Designing a minibinder for bacterial single-stranded DNA-binding protein

The target is a bacterial single-stranded DNA-binding protein: MASLNKVILIGNLGKDPEVKYLPSGIKLAKFSIATSERYKKGENWEEKTEWHNIVSFGKIAERAGDILKKGTSVYLEGRISTNAWETETGEKRHRTEIIASNLMALANRKEFQQETSGNEMSQPPMQQTVSEPPVDSVNDIDDDLPF

The starting binder is: SSEEREELIKDILPYTEFLLDQLFEKARQKGSRELMRAARAFQRLLDYFKPNVNKITVEEPQAPANAVPAVLAAAQ

This is the structural model for those sequences.
Amino acid sequence: MASLNKVILIGNLGKDPEVKYLPSGIKLAKFSIATSERYKKGENWEEKTEWHNIVSFGKIAERAGDILKKGTSVYLEGRISTNAWETETGEKRHRTEIIASNLMALANRKEFQQETSGNEMSQPPMQQTVSEPPVDSVNDIDDDLPF
Amino acid sequence: SSEEREELIKDILPYTEFLLDQLFEKARQKGSRELMRAARAFQRLLDYFKPNVNKITVEEPQAPANAVPAVLAAAQ
């Protein structure tokens, strides 16, 4: 039979990736991605956030360490893997992770520098609410990103 | 130490799956039957030893691929 194990996620990192090395020198990077959904419960809308544990190796880990940081929006492809083992005391443990096969930082609007730091100023021009005029139509809602 | 060993195992298990995936992908890209055969042999070896790694205590591995399920016998 045909089978498929593919995960595709778009979400945000909760903190910087944890980078470490296997004894062989291979780099690995671990991080979590949050995804959120809104759904209706009764008369109200609620939001559910799911955290996904990601592990990456080799060049993918190098890339993760180079380009991802807390809050980064990321597109990720991978597969789900669950491993089980017993501790020396006989307890059974298992851990589910997503092994990354590709990842890409989504356009993280270059943090608008000092956007808040000079809150008063005259500031840089672009600060203005820029009129991103048009595309604006949804403007104020333009961002629900979970940062 | 025991904690360090457990941490290492948690990192190594997914790494072996990652390596196997890379090997299959390369075999596909090159269209090499030999590489595909090697990837499948490696997968069988990992599956055979994986219970031992997943069980730090001494339990026998699952019967290897030669366990003939009653289902196969019934299908014949």

Every structure and binding outcome here is a computed prediction, and none has been measured.

The starting binder has no reliable pose, so its contacts are unknown. Do Pro14Ser in helix 1 and Lys50Arg in helix 2 help binding, hinder it, or neither? They are predicted to help, and both are kept in the running best. Ser14 rests against the target's Phe57 and hydrogen-bonds to Glu97, while Arg50 hydrogen-bonds to Asn83. Removing a proline may steady helix 1, but neither replacement can take the credit alone.

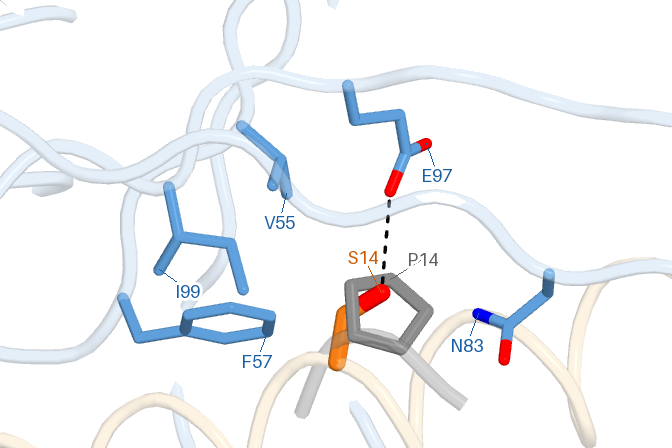
Pro14Ser, with the old side chain gray, the new one orange, and target residues including Phe57 and Glu97 blue. Each close-up shows one of several predicted models, with close polar atoms joined by dashes; the text counts only contacts that most of the models share.

In helix 1, Ser2 grazes the target's Glu88, while Arg37 in helix 2 makes no lasting contact. Would Ser2Pro with Arg37Glu compromise the binder's hold? Unlikely; the predicted hold stays about the same, and neither is kept. Neither new residue engages the target, so both probably lie outside the working interface.

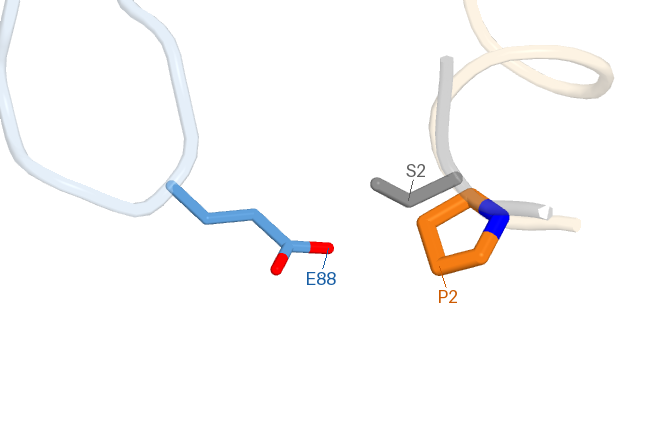
Ser2Pro near the target's Glu88.

Ser14 meets the target's Phe57 and Glu97. What is the verdict on Ser14Ile? Unfavorable: predicted binding weakens, and serine stays. The variant has no reliable pose to inspect. Isoleucine branches close to the backbone, a shape that may fit poorly here.

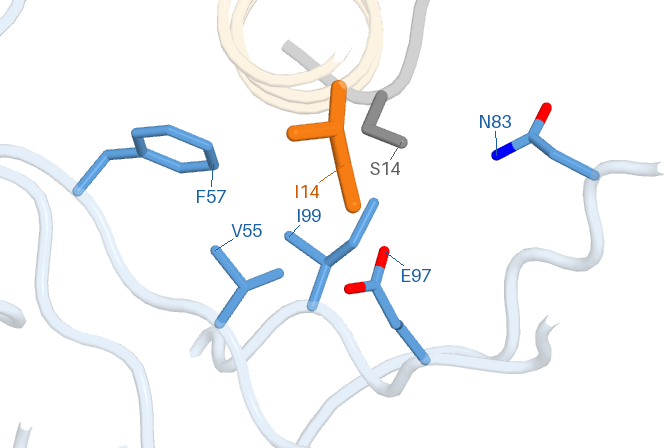
Ser14Ile among the target's Val55, Phe57, Asn83, Glu97 and Ile99.

Lys10 in helix 1 lies against the target's Trp85 and Arg95. Is Lys10Leu a help, a hindrance, or neither? A predicted help, and it joins the running best. Leu10 keeps both partners, adds Asn83, and forms a backbone hydrogen bond with Arg95. A nonpolar side chain probably suits the tryptophan ring while removing a positive charge from beside the arginine.

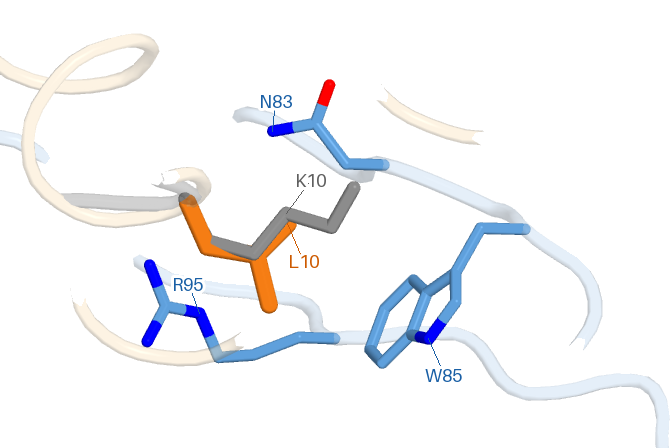
Lys10Leu beside the target's Asn83, Trp85 and Arg95.

Asp21 in helix 1 forms a salt bridge with the target's Arg79. Would Asp21Arg loosen the hold? Probably not; the prediction hardly changes, and aspartate stays. Arg21 lies against Arg79 despite their like charges, and the pose shifts. The binder's Pro51 and Val53 gain contact with the target's Trp85 and Ala84 respectively, while its Asn54 loses a hydrogen bond to the Ala84 backbone. The gains may offset the losses.

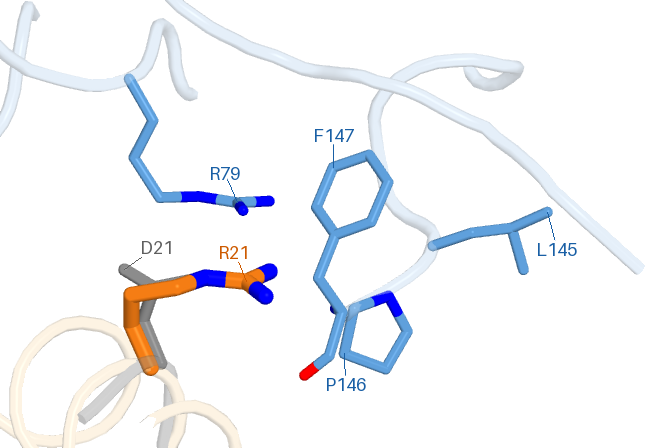
Asp21Arg with the target's Arg79, Leu145, Pro146 and Phe147.

Leu10 contacts the target's Asn83, Trp85 and Arg95, while Glu59 in helix 3 has no steady partner. What is the verdict on Leu10Ile with Glu59Arg? Indifferent: no real change is predicted, and neither is kept. Ile10 retains Asn83 and Trp85, but both it and the binder's Asp11 lose their links to Arg95. Arg59 finds no partner. Nonpolar contact with Trp85 may be what matters most at position 10.

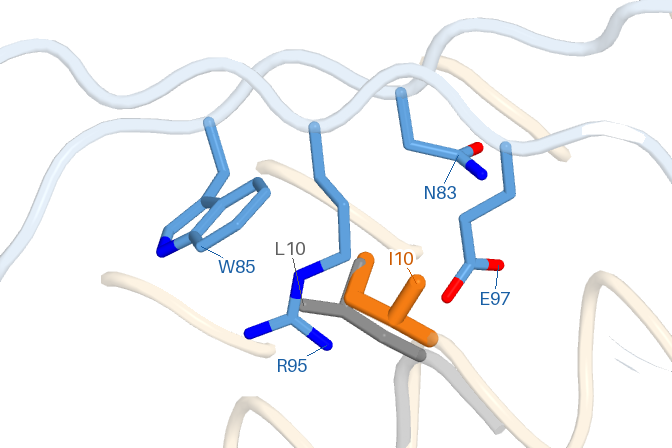
Leu10Ile with the target's Asn83, Trp85, Arg95 and Glu97.

Pro64 in helix 3 makes no lasting contact with the target. Does Pro64Leu help, hinder, or do neither? It helps greatly in the prediction and enters the running best. Leu64 also stays clear of the target, while the binder's Asn54 moves its hydrogen bond from the backbone of the target's Ala84 to that of Thr87. These contacts do not explain so large a gain. Proline lacks the amide hydrogen used in helical bonding, so replacing it may stabilize the binder's fold.

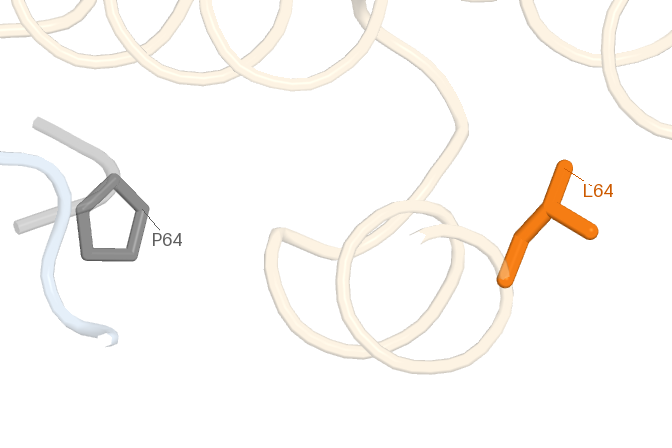
Pro64Leu, with the old binder laid onto the new pose and no target residue close enough to draw.

Ile12 in helix 1 brushes the target's Leu22, and Arg50 hydrogen-bonds to Ser81 and Asn83. Would Ile12Trp with Arg50His compromise the hold? Yes, it is predicted to weaken, so both are dropped. Trp12 spreads over Leu22, Pro23 and Ser24, while His50 keeps Asn83 but loses Ser81. Histidine's shorter reach or tryptophan's bulk could be responsible.

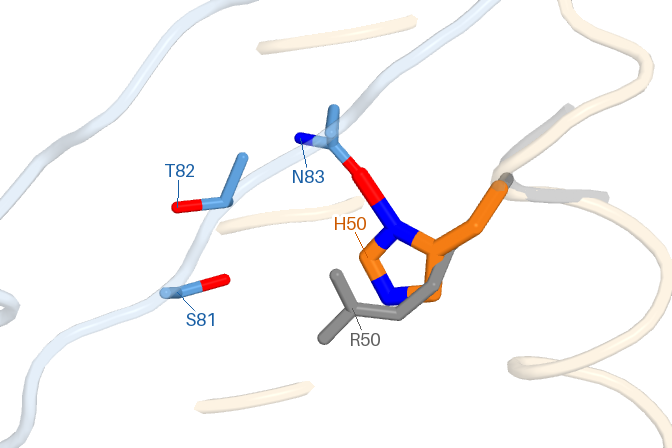
Arg50His beside the target's Ser81, Thr82 and Asn83.

Leu10 sits against the target's Asn83, Trp85 and Arg95, and Ser14 meets Phe57 and Glu97. What is the verdict on Leu10Pro with Ser14Lys? Strongly unfavorable: predicted binding is far weaker, and both are discarded. Lys14 gains a salt bridge with Glu97 and hydrogen bonds to Asn83 and the Arg95 backbone. However, position 10 loses its backbone hydrogen bond, the binder's Glu6 leaves Trp85, and its Arg50 releases Ser81. Proline plausibly distorts helix 1, though lysine may share the blame.

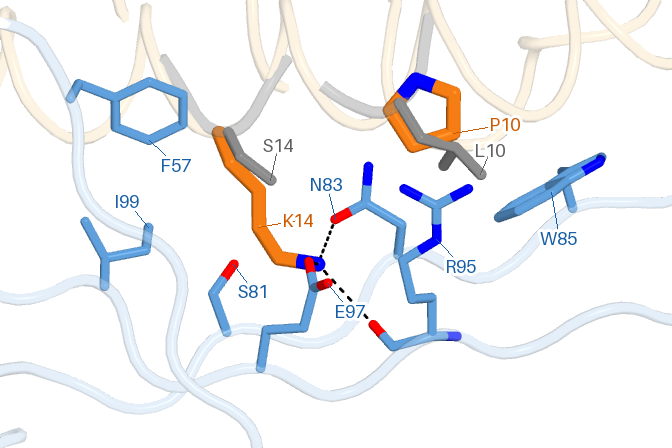
Leu10Pro and Ser14Lys amid the target's Phe57, Asn83, Trp85, Arg95 and Glu97.

Gln62 in helix 3 only skims the target's Ser24. Is Gln62Glu a help, a hindrance, or neither? Neither, by the prediction, so glutamine stays. Glu62 faintly touches Pro23 and Ser24, which offer its charge no opposite partner.

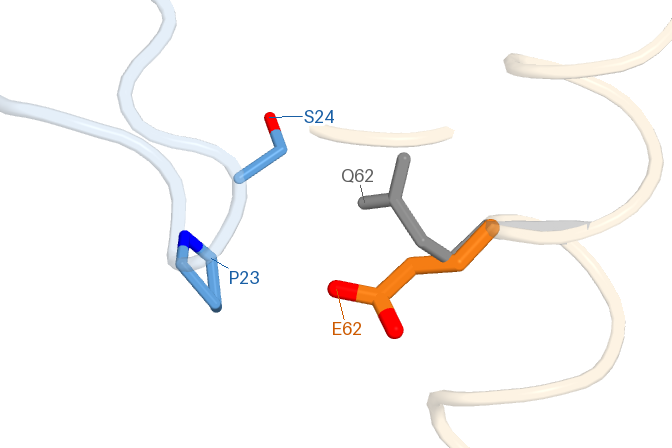
Gln62Glu near the target's Pro23 and Ser24.

Ile12 makes glancing contact with the target's Leu22. Would Ile12Leu weaken the hold? Unlikely; the modelled hold is about the same, and isoleucine stays. Leu12 settles more fully against Leu22, while the binder's Asn54 loses its hydrogen bond to the target's Thr87. These similar nonpolar side chains seem interchangeable here.

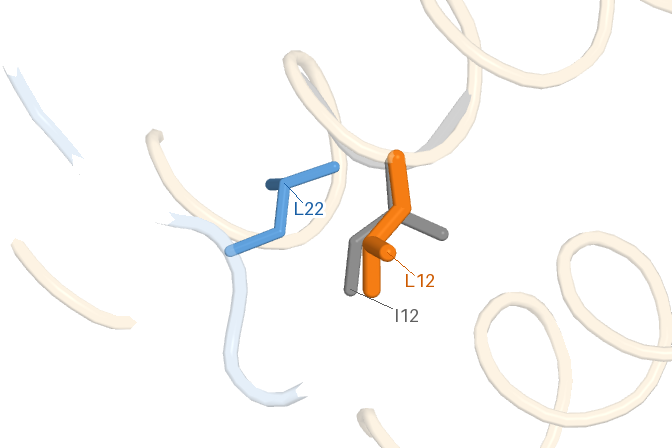
Ile12Leu beside the target's Leu22.

Ser14 touches the target's Phe57 and hydrogen-bonds to Glu97. What is the verdict on Ser14Phe? Indifferent in the prediction, so serine remains. The ring lies against Phe57, Ser81, Arg95, Glu97 and Ile99. The target's Arg95 trades its bonds to the binder's Leu10 and Asp11 for a salt bridge with Glu7, and the binder's Glu17 no longer nestles against the target's Arg79. Broader packing may balance the lost polar bonds, and size alone seems not to explain isoleucine's result.

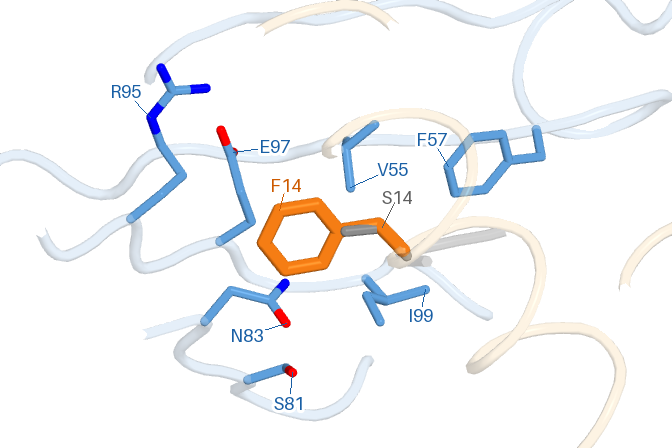
Ser14Phe among the target's Phe57, Ser81, Arg95, Glu97 and Ile99.

Tyr15 in helix 1 nestles against the target's Leu22, Ile26 and Phe57. Does Tyr15Asp help, hinder, or do neither? It is a severe predicted hindrance, and tyrosine stays. No reliable pose remains. A short, charged side chain probably cannot cover this nonpolar patch and would be costly to bury there.

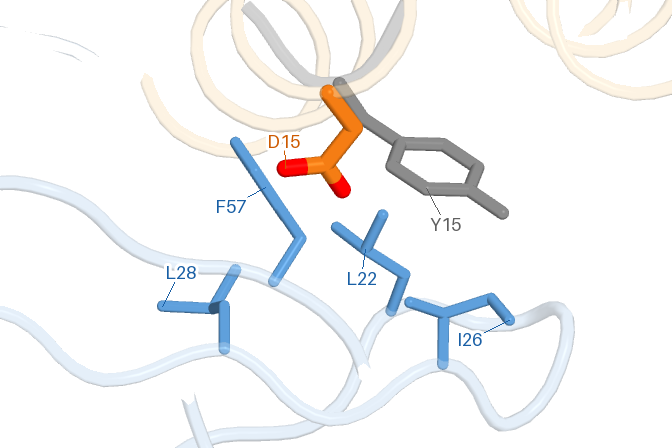
Tyr15Asp laid onto the earlier design's pose, with the target's Leu22, Ile26, Leu28 and Phe57.

Asp11 in helix 1 forms salt bridges with the target's Lys20, Lys30 and Arg95, and Tyr15 covers the nonpolar patch. Would Asp11Tyr with Tyr15Met compromise the hold? Yes, a weaker hold is predicted, and neither is kept. Met15 retains tyrosine's partners. Tyr11 hydrogen-bonds to both lysines and touches Leu22 and Leu28, but cannot form salt bridges. Arg95 pairs with the binder's Glu7 and loses its bond to Leu10. The missing charge is a likely cause, although losing the ring at position 15 may contribute.

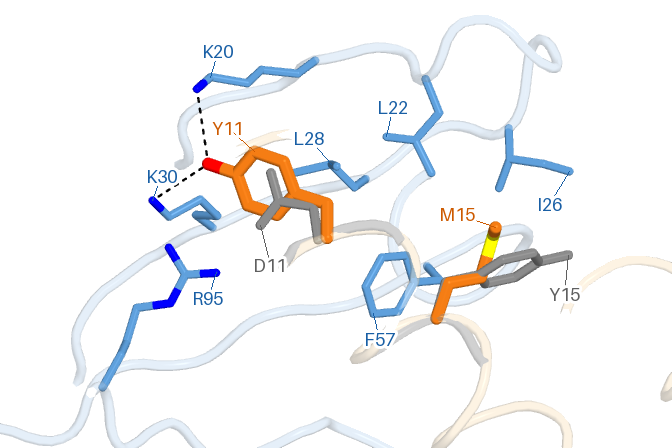
Asp11Tyr and Tyr15Met with the target's Lys20, Leu22, Ile26, Lys30, Phe57 and Arg95.

Asp11 pairs with that same basic cluster, while Glu17 in helix 1 forms a salt bridge with the target's Arg79, hydrogen-bonds to Ser81 and touches Ile99. What is the verdict on Asp11Gln with Glu17Asn? Unfavorable: predicted binding weakens, and both acids stay. Gln11 touches only Leu28, while Asn17 hydrogen-bonds to Arg79 and Ser81 and keeps Ile99. The binder's Glu7 switches from Lys20 to Arg95, which loses contact with Leu10. Neutral amides probably suit this positive surface less well, though the two effects cannot be separated.

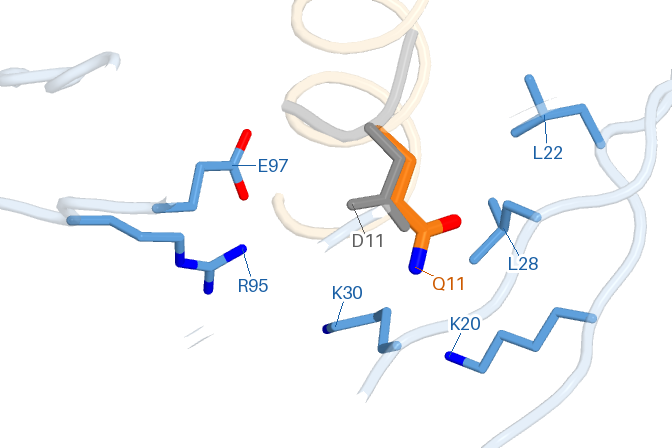
Asp11Gln with the target's Lys20, Leu28, Lys30 and Arg95.

Gln62 lightly brushes the target's Ser24. Is Gln62Met a help, a hindrance, or neither? Neither, as modelled, and it is not kept. Met62 just grazes Pro23 and Ser24, and the binder's Asn54 loses its bond to the target's Thr87. Position 62 seems too peripheral for its chemistry to matter much.

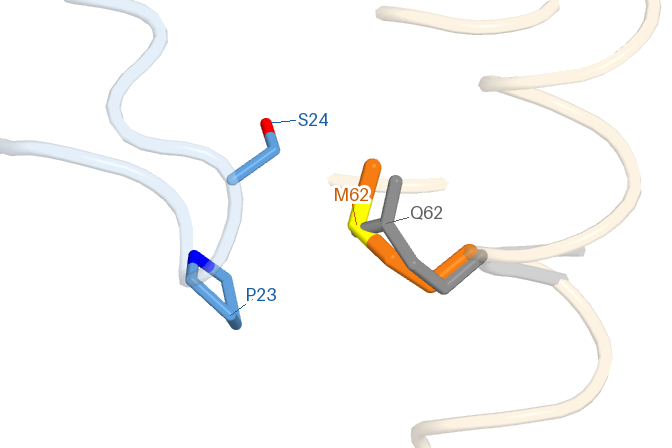
Gln62Met near the target's Pro23 and Ser24.

Glu7 in helix 1 forms salt bridges with the target's Lys20 and Lys30. Would Glu7Asn loosen the hold? Unlikely; the predicted hold is much the same, and glutamate stays. Asn7 gives up those bridges and only brushes Arg95. The binder's Asp11 pairs with the same lysines, which may make Glu7 dispensable.

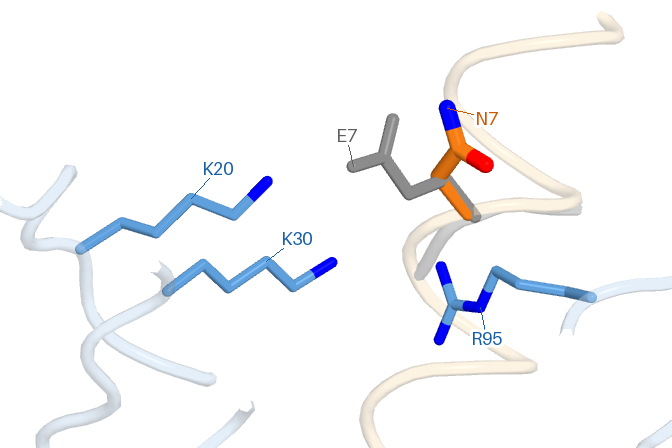
Glu7Asn with the target's Lys20, Lys30 and Arg95.

Glu6 in helix 1 lies against the target's Trp85, hydrogen-bonds to it, and forms a salt bridge with Arg93. What is the verdict on Glu6Leu? Indifferent: predicted binding barely moves, and glutamate stays. Leu6 keeps only the packing against Trp85. The binder's Glu17 also loses packing against the target's Arg79, and Asn54 its bond to Thr87. Covering the tryptophan may be enough at position 6.

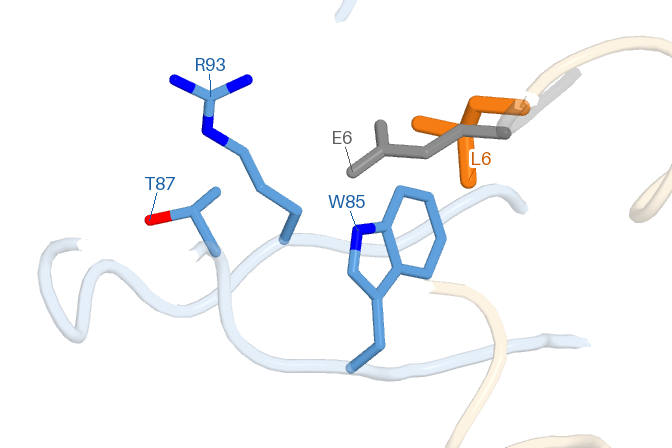
Glu6Leu with the target's Trp85, Thr87 and Arg93.

The best design overall carries Lys10Leu, Pro14Ser, Lys50Arg and Pro64Leu. It has a confidently modelled interface and is predicted to bind far better than the starting binder.

Its sequence is: SSEEREELILDILSYTEFLLDQLFEKARQKGSRELMRAARAFQRLLDYFRPNVNKITVEEPQALANAVPAVLAAAQ

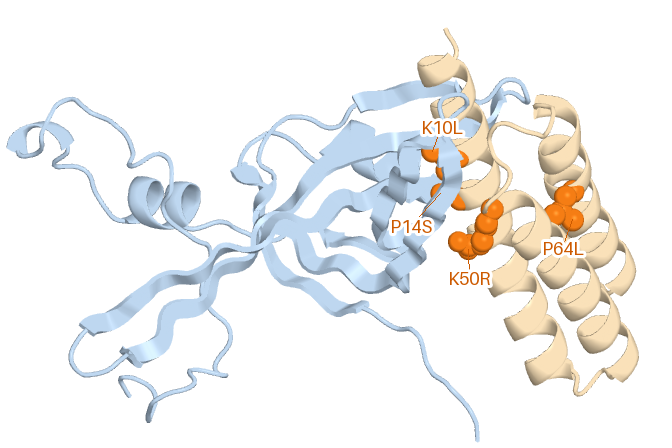
The final complex, with the target pale blue, the binder pale orange, and side chains that differ from the start as orange spheres.

The predictions favor a binder whose helix 1 lies across the target's strands, matching nonpolar patches and positive charges. Position 15 wants a large, uncharged side chain such as tyrosine against the target's Leu22, Ile26 and Phe57. The binder's Phe18, never varied, extends this contact to Ile60 and Ile99. Position 10 favors leucine or a similar residue against the target's Trp85, and position 14 accepts serine or phenylalanine.

Acids appear preferable at position 11, facing the target's Lys20, Lys30 and Arg95, and at position 17, facing Arg79. Arginine at 50 reaches the target's Ser81 and Asn83. The evidence for these three comes only from paired replacements. The acids at 6, 7 and 21 can each be replaced with little predicted effect.

The predictions argue against aspartate at 15, isoleucine at 14, and helical prolines, most clearly at 64 and probably at 10 and 14. Extra contacts alone do not ensure better predicted binding, and a residue away from the target, like Leu64, can matter greatly.